Side-chain edits in a minibinder against an SCP2 domain

The target was an SCP2 domain-containing protein from Actinomycetes, possibly a single domain of a longer chain.

Target sequence: MSIEMPKVRYLSAEYLAELEKRGPRMPARPGLHVEIQYHIKDVPDGEDIKYYFRIHDGRLTEARLGTLEKSMCSLTMSYKNSVKVTTGELRPLVGLMTGRVRPSGDLARLRSMVPTLETEEFKALSSEVHDMTEY

Starting binder, 64 residues: SYLEELREEVKRNAETYAEFFPDGEEDEDDDDEMKEVKRLTRKYLRNPTIENMIALAEFLRARQ

Predicted starting complex, target first:
Amino acid sequence: MSIEMPKVRYLSAEYLAELEKRGPRMPARPGLHVEIQYHIKDVPDGEDIKYYFRIHDGRLTEARLGTLEKSMCSLTMSYKNSVKVTTGELRPLVGLMTGRVRPSGDLARLRSMVPTLETEEFKALSSEVHDMTEY
Amino acid sequence: SYLEELREEVKRNAETYAEFFPDGEEDEDDDDEMKEVKRLTRKYLRNPTIENMIALAEFLRARQ
């Protein structure tokens, strides 16, 4: 009998904790500080989900449910589209340009994160969290 | 109103375009969807008629 990895529900506190735990593995980018507010709409059988990331020197230091008092920028998207971005079905830039991912605030700050998303280090940690996620 | 909502969508898209593609560069890796949204955005920015605004806004809404 094989031992299966525990699963976490997408966008739960446990899911965000798994992302936060892996933050130190992100590539260092000194001076890159970003605070991003997420607003996820059209959640099946639920209220909208709000969560935020804090990024310090290019690495995720906080991933928490809730609302930042002041965020530099925000991303709004449907639950369905957020799953597509997370699983790789929808590329982030395609989502941004086609209106499926709605950015606001400091867009230059959001753009600064794009190179990190393309690194092998980030792809690896994303795959690990994806493999333990129940959608 | 409907036109106000379309105008806001076009404004958001134009801001996103300007930020992420400041030199207006074409990218050979773009798929057809990305190519079309870039084309419609550039067309609007060069000639901001109501017709071009609506065309871009309707394309964006069809993807949401």

The site comprised a largely nonpolar helical stretch (Leu93, Val94, Leu96, Met97, Thr98), a loop and strand (Gly99, Arg100, Arg102, Pro103), and further helical residues (Leu107, Ala108, Leu110, Arg111, Val114), with Arg91 alongside. All structures and binding outcomes described here were computed rather than measured. Each design was compared with its parent, the best design up to that point. Positions up to 64 refer to the binder, and those from 91 onward to the target.

The first design changed glutamate 19 to lysine, phenylalanine 20 to histidine and methionine 34 to glutamine. The predicted consequence for complex formation was a large loss, with no reliable placement of the binder. In the parent, Glu19 and Phe20 of the first helix had formed a salt bridge to Arg111 and packed against target leucines, respectively, while Met34 of the second touched Leu93, Val94 and Met97. Reversing the charge and making both nonpolar side chains polar plausibly undermined this surface.

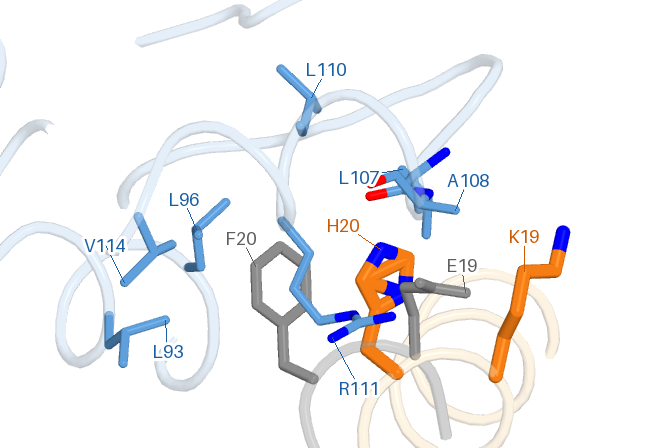
Phenylalanine 20 to histidine and glutamate 19 to lysine, overlaid on the parent's pose near Leu93, Leu96 and Arg111, with old side chains gray, new ones orange and target residues blue. In every panel, a dashed line is a polar contact in that particular model; a bond that most other predictions lack is treated as absent in the text.

With tyrosine 17 to phenylalanine and leucine 60 to arginine, the binder's modelled hold loosened. Phe17 lay against Met97 as the tyrosine had. Arg60, in the third helix, kept the Thr98 contact and added a hydrogen bond to the Met97 backbone, and Gln64 reached Gly99. These contacts did not explain the decline.

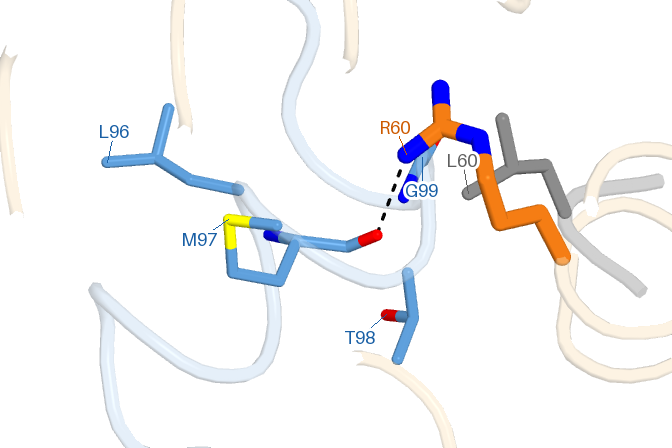
Leucine 60 to arginine beside target Leu96, Met97, Thr98 and Gly99.

The complex bearing leucine 60 to phenylalanine and arginine 63 to leucine was predicted to be far looser than the parent's. Both positions still touched Thr98, leaving the cause unclear, though greasy side chains may have been a poor match for this polar helix end.

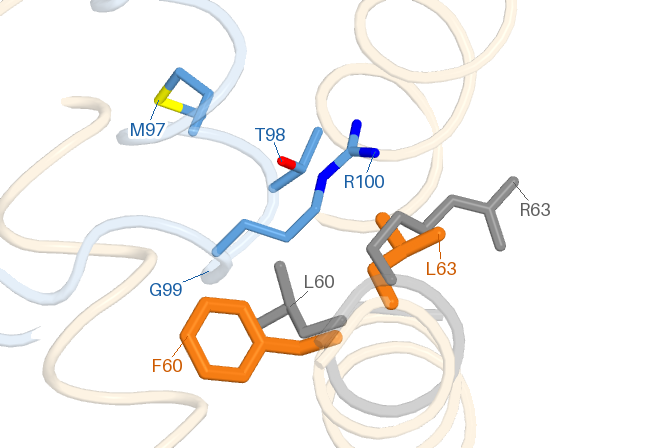
Leucine 60 to phenylalanine and arginine 63 to leucine near target Thr98 and Arg100.

In silico, glutamate 19 to methionine, phenylalanine 20 to glutamine and glutamine 64 to aspartate lowered affinity sharply, and no dependable pose emerged. Gln64 had only grazed Gly99 and Arg100, so losing the charge beside Arg111 and the ring against Leu93, Leu96 and Leu110 seemed likelier causes.

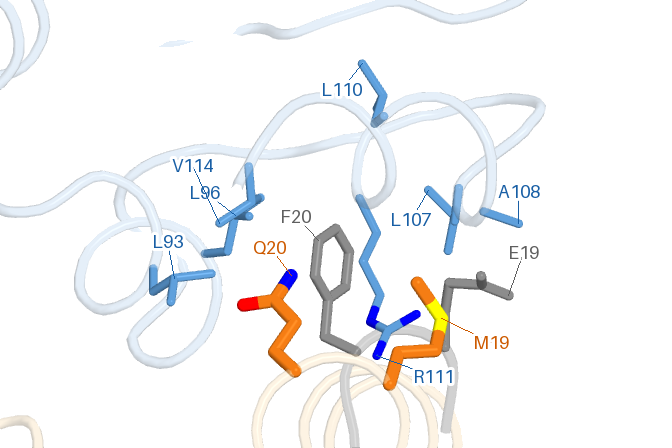
Phenylalanine 20 to glutamine and glutamate 19 to methionine near target Leu93, Leu96 and Arg111.

For glutamate 33 to leucine with leucine 60 to phenylalanine, predicted affinity came out far behind the parent's, and the binding mode was uncertain. Leucine could not replace the salt bridge from Glu33, in the second helix, to Arg100. However, Phe60 beside Thr98 had already featured in one large loss and might also have contributed.

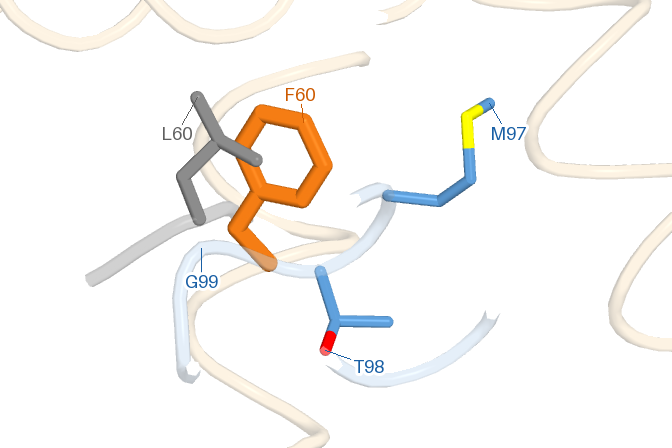
Leucine 60 to phenylalanine beside target Met97, Thr98 and Gly99.

Changing phenylalanine 20 to tyrosine and phenylalanine 21 to glutamine brought a large predicted loss in complex formation, without a well-defined pose. Phe20 had sat among leucines, where a hydroxyl could be costly to bury. Phe21, in the following loop, had given Met97 a nonpolar partner that glutamine would imitate poorly.

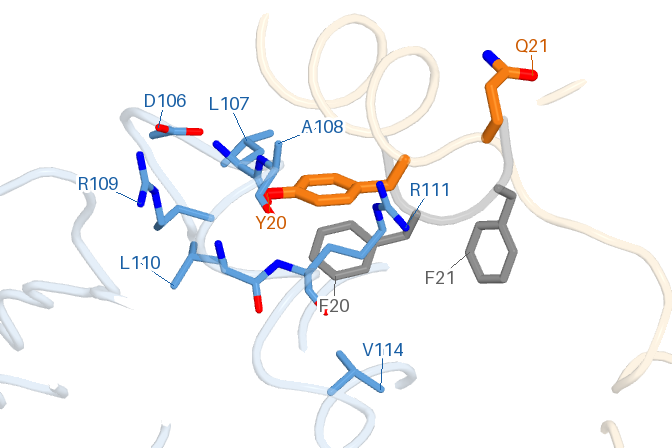
Phenylalanine 20 to tyrosine and phenylalanine 21 to glutamine, overlaid on the parent's pose, with target Leu107, Leu110, Arg111 and Val114.

With tyrosine 17 to phenylalanine and glutamate 19 to aspartate, the computed hold loosened greatly and the binder could not be placed with confidence. Aspartate kept the charge but was a methylene shorter, perhaps too short to lie along Leu107 and Ala108 while pairing with Arg111. A contribution from Phe17, at the Met97 contact, could not be excluded.

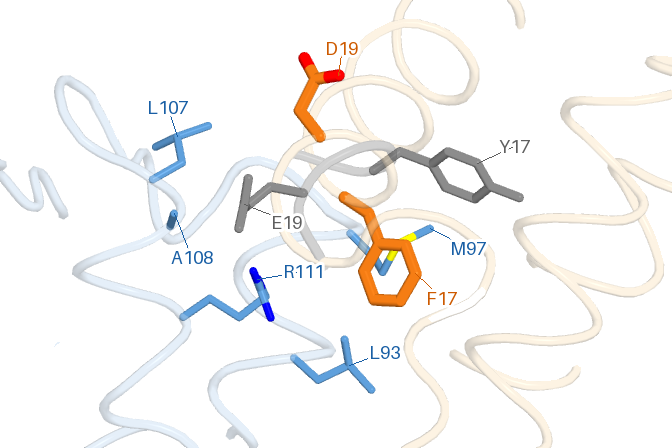
Glutamate 19 to aspartate and tyrosine 17 to phenylalanine near target Met97, Leu107 and Arg111.

The complex bearing threonine 16 to isoleucine, tyrosine 17 to phenylalanine and leucine 60 to arginine was predicted to be tighter, and this design became the parent. Thr16, in the first helix, had touched Leu96 and Met97, whereas Ile16 reached Pro103. Phe17 stayed on Met97, and Arg60 again bonded to that residue's backbone. Phe21 gained Leu93, Glu33 gained Val94, and Gln64 hydrogen-bonded to the Thr98 backbone. Because the other two edits had lost ground as a pair, Ile16 made the difference in this background, probably by offering a larger, wholly nonpolar surface.

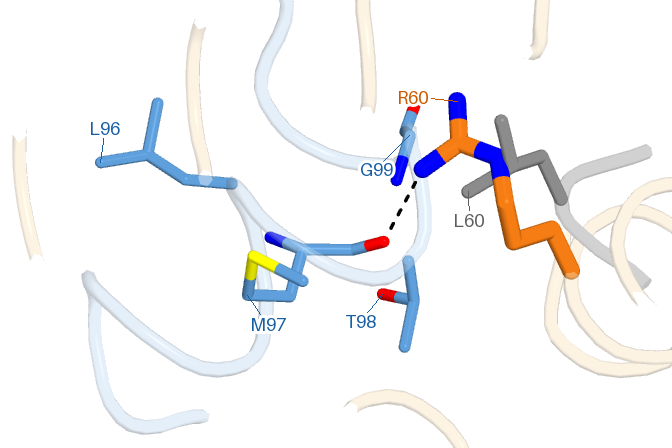
Leucine 60 to arginine with target Leu96, Met97, Thr98 and Gly99.

Aspartate 31 to leucine, arginine 63 to alanine and glutamine 64 to leucine together reduced computed affinity steeply. Loop residue 31 gave up a marginal contact with Val94, and Ala63 no longer reached Thr98 or Arg100. Leu64 touched Arg100, but the hydrogen bond to the Thr98 backbone was gone. The binder's tail appeared to benefit from long polar side chains.

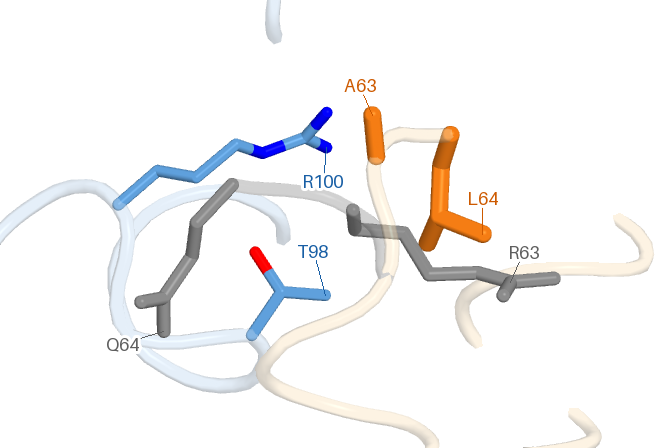
Glutamine 64 to leucine and arginine 63 to alanine near target Thr98 and Arg100, with the parent overlaid on the new pose.

With asparagine 13 to alanine and glutamate 15 to arginine, both in the first helix, predicted affinity came out ahead, and both edits were carried forward. Ala13 relinquished a hydrogen bond to the Met97 backbone. Where Glu15 had merely brushed Leu107, Arg15 rested on it and bonded to the Gly105 backbone. Ile16 gained Met97, and Arg60 and Gln64 added backbone bonds to Leu96 and Gly99, although Glu33 left Val94. Either the arginine's reach or closer seating around the small alanine could have accounted for the gain.

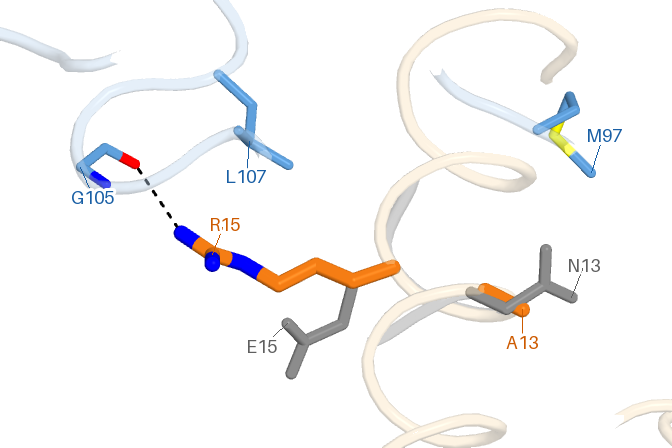
Glutamate 15 to arginine and asparagine 13 to alanine with target Met97, Gly105 and Leu107.

Changing arginine 15 to glutamine, glutamate 19 to glutamine and glutamine 64 to glutamate meant a predicted loss in complex formation. Gln15 lacked the Gly105 bond, and neutral Gln19 kept Leu107 and Ala108 but lost Arg111. Glu64 traded its backbone bonds for a salt bridge to Arg102. That bridge and another from Glu9 apparently did not compensate, while Arg12 left Arg102 and the like-charged Arg60 came close to it.

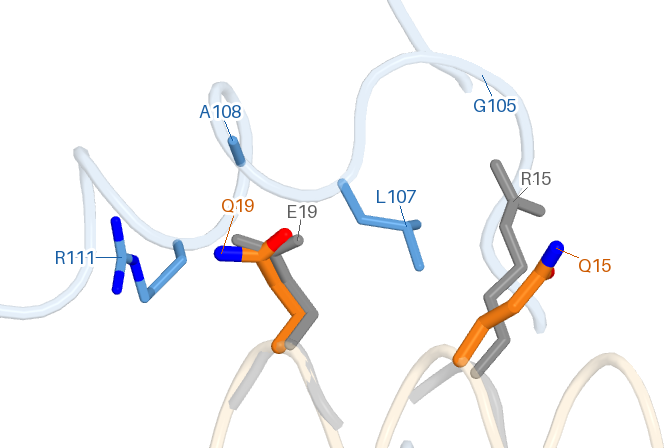
Glutamate 19 to glutamine and arginine 15 to glutamine near target Gly105, Leu107 and Arg111.

With arginine 15 to lysine and arginine 60 to leucine, the modelled hold slackened greatly. The new side chains still touched Leu107 and Thr98, respectively, but the backbone bonds to Gly105, Leu96 and Met97 were lost, and Gln64 left Gly99. Arg12 took over bonding to Leu96 and Met97, seemingly an inadequate substitute.

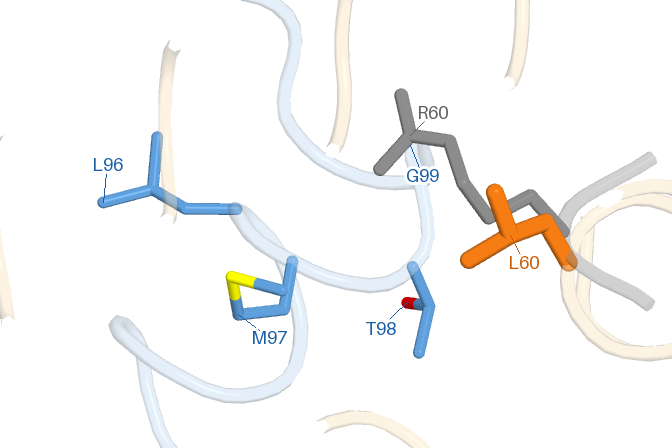
Arginine 60 to leucine beside target Leu96, Met97, Thr98 and Gly99.

The complex bearing aspartate 31 to proline and lysine 43 to glutamate was predicted to be tighter, making this design the parent. Unlike the aspartate, Pro31 settled against Val94, as did Glu33, although the backbone of Glu19 lost its bond to Arg111. Proline may have stiffened the loop while supplying nonpolar surface. Position 43, in the second helix, made no lasting target contact either way, but added negative charge could have suited this arginine-rich site.

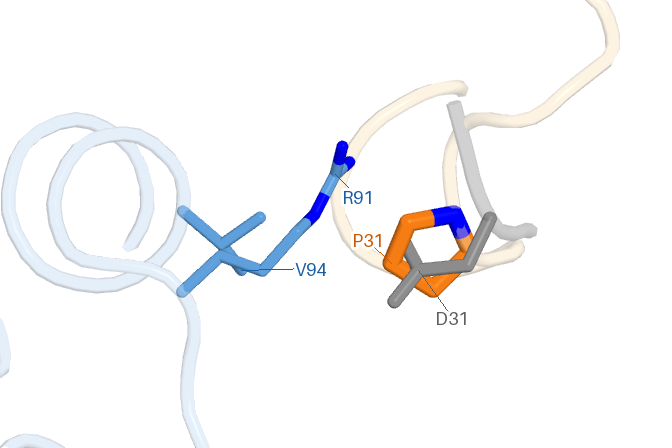
Aspartate 31 to proline near target Arg91 and Val94.

In silico, arginine 12 to tyrosine, proline 31 to leucine and valine 37 to alanine lowered affinity. Tyr12, in the first helix, kept Arg102 and added packing and a backbone hydrogen bond at Pro103. However, Leu31 and Glu33 lost Val94, Ile16 lost Met97, and the second helix offered Met97 only the smaller Ala37. Thinner nonpolar packing probably outweighed the new contacts.

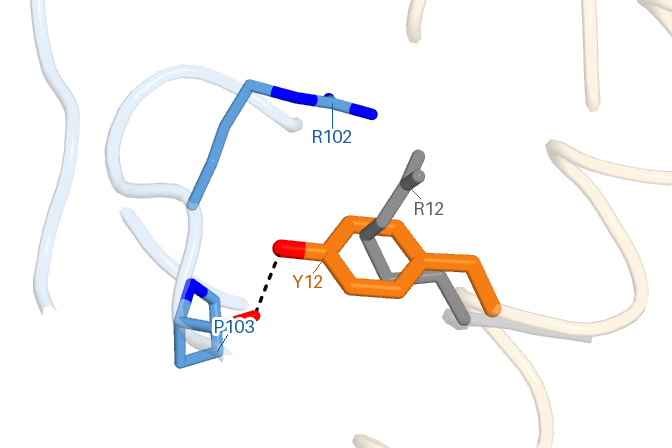
Arginine 12 to tyrosine with target Arg102 and Pro103.

For glutamate 19 to lysine with phenylalanine 20 to isoleucine, computed affinity fell behind the parent's. Lys19 touched Leu107 and bonded to Arg111 through its backbone, but the salt bridge was gone. Ile20 retained only Arg111, losing Leu93, Leu96, Leu110 and Val114, which suggested that nonpolar character without the ring's size was insufficient.

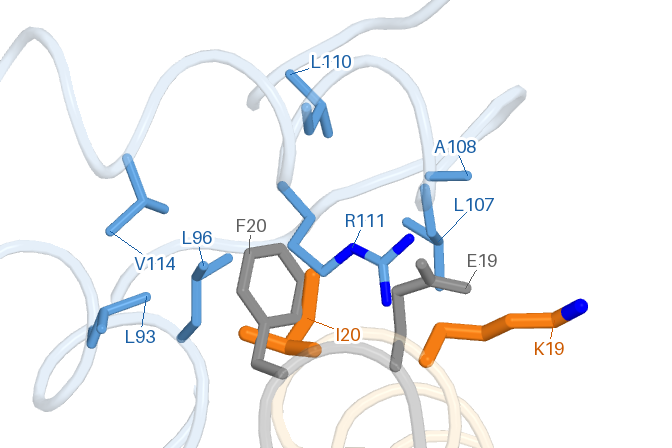
Phenylalanine 20 to isoleucine and glutamate 19 to lysine near target Leu93, Leu96, Leu110 and Arg111.

Changing glutamate 19 to alanine, proline 31 to asparagine and arginine 60 to tyrosine produced a large predicted loss in complex formation, leaving the pose unresolved. The edits removed the side chains that had paired with Arg111, covered Val94 and bonded to the Leu96 and Met97 backbone, and their effects could not be separated.

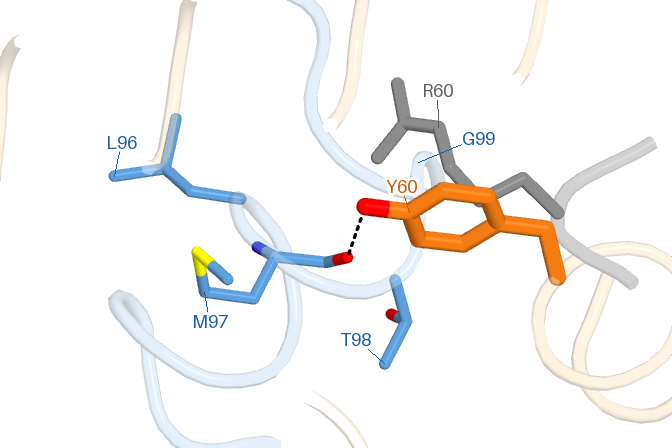
Arginine 60 to tyrosine beside target Leu96, Met97, Thr98 and Gly99.

With arginine 15 to methionine, glutamate 19 to isoleucine and phenylalanine 20 to aspartate, the predicted hold weakened. Met15 only skimmed Leu107, as Arg15 did in this parent. Ile19 touched Arg111 but left Leu107 and Ala108. Asp20 took over the salt bridge and kept Leu93, yet lost Leu96, Leu110 and Val114, while Ile16 left Pro103 and Pro31 left Val94. The relocated charge pair apparently could not replace that packing.

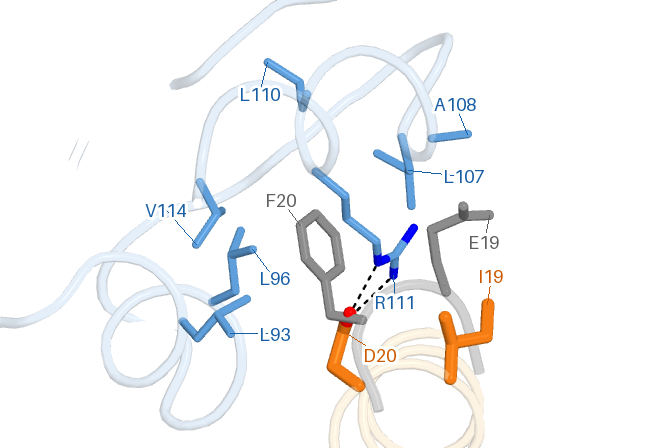
Phenylalanine 20 to aspartate and glutamate 19 to isoleucine near target Leu93, Leu107 and Arg111.

The complex bearing arginine 12 to tyrosine, glutamate 19 to alanine and arginine 60 to lysine was predicted to be far looser. Tyr12 again engaged Arg102 and Pro103, but Ala19 kept only Leu107, and Ile16 lost Leu96 and Met97. Lys60 made neither of arginine's backbone bonds and sat near the like-charged Arg102, suggesting that the guanidinium group had offered more than charge.

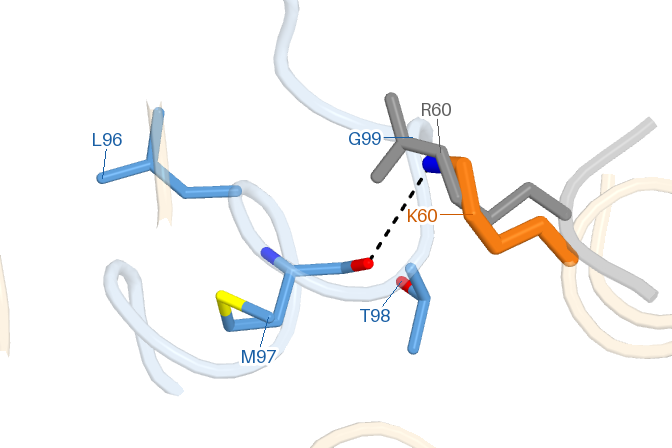
Arginine 60 to lysine beside target Leu96, Met97, Thr98 and Gly99.

The best design overall carried Ala13, Arg15, Ile16, Phe17, Pro31, Glu43 and Arg60. It was predicted to bind far better than the starting binder, with a confidently modelled interface.

Final sequence: SYLEELREEVKRAARIFAEFFPDGEEDEDDPDEMKEVKRLTREYLRNPTIENMIALAEFRRARQ

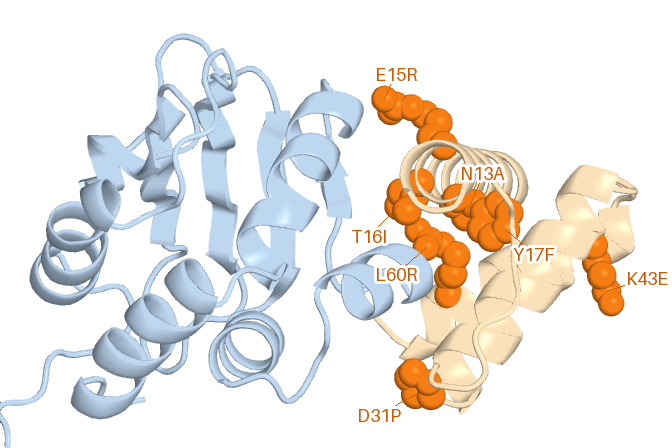
The final complex, with the target pale blue, the binder pale orange and side chains differing from the start as orange spheres.

The predictions favored a nonpolar center: binder Phe20 against target Leu93, Leu96, Leu110 and Val114, Ile16 spanning Leu96, Met97 and Pro103, Phe17, Phe21, Met34 and Val37 around Met97, and Pro31 on Val94. At the edges they favored acids facing target arginines, with Glu19 at Arg111, Asp30 at Arg91 and Glu33 at Arg100. They also favored Arg60 bonding to the Leu96 and Met97 backbone when accompanied by Ile16, and long polar residues at 63 and 64. They disfavored polar or smaller residues at 20, shortening, neutralizing or reversing Glu19, aromatics or lysine at 60, and a greasy tail. Because edits always came in groups, most of these preferences remained inferences about individual positions.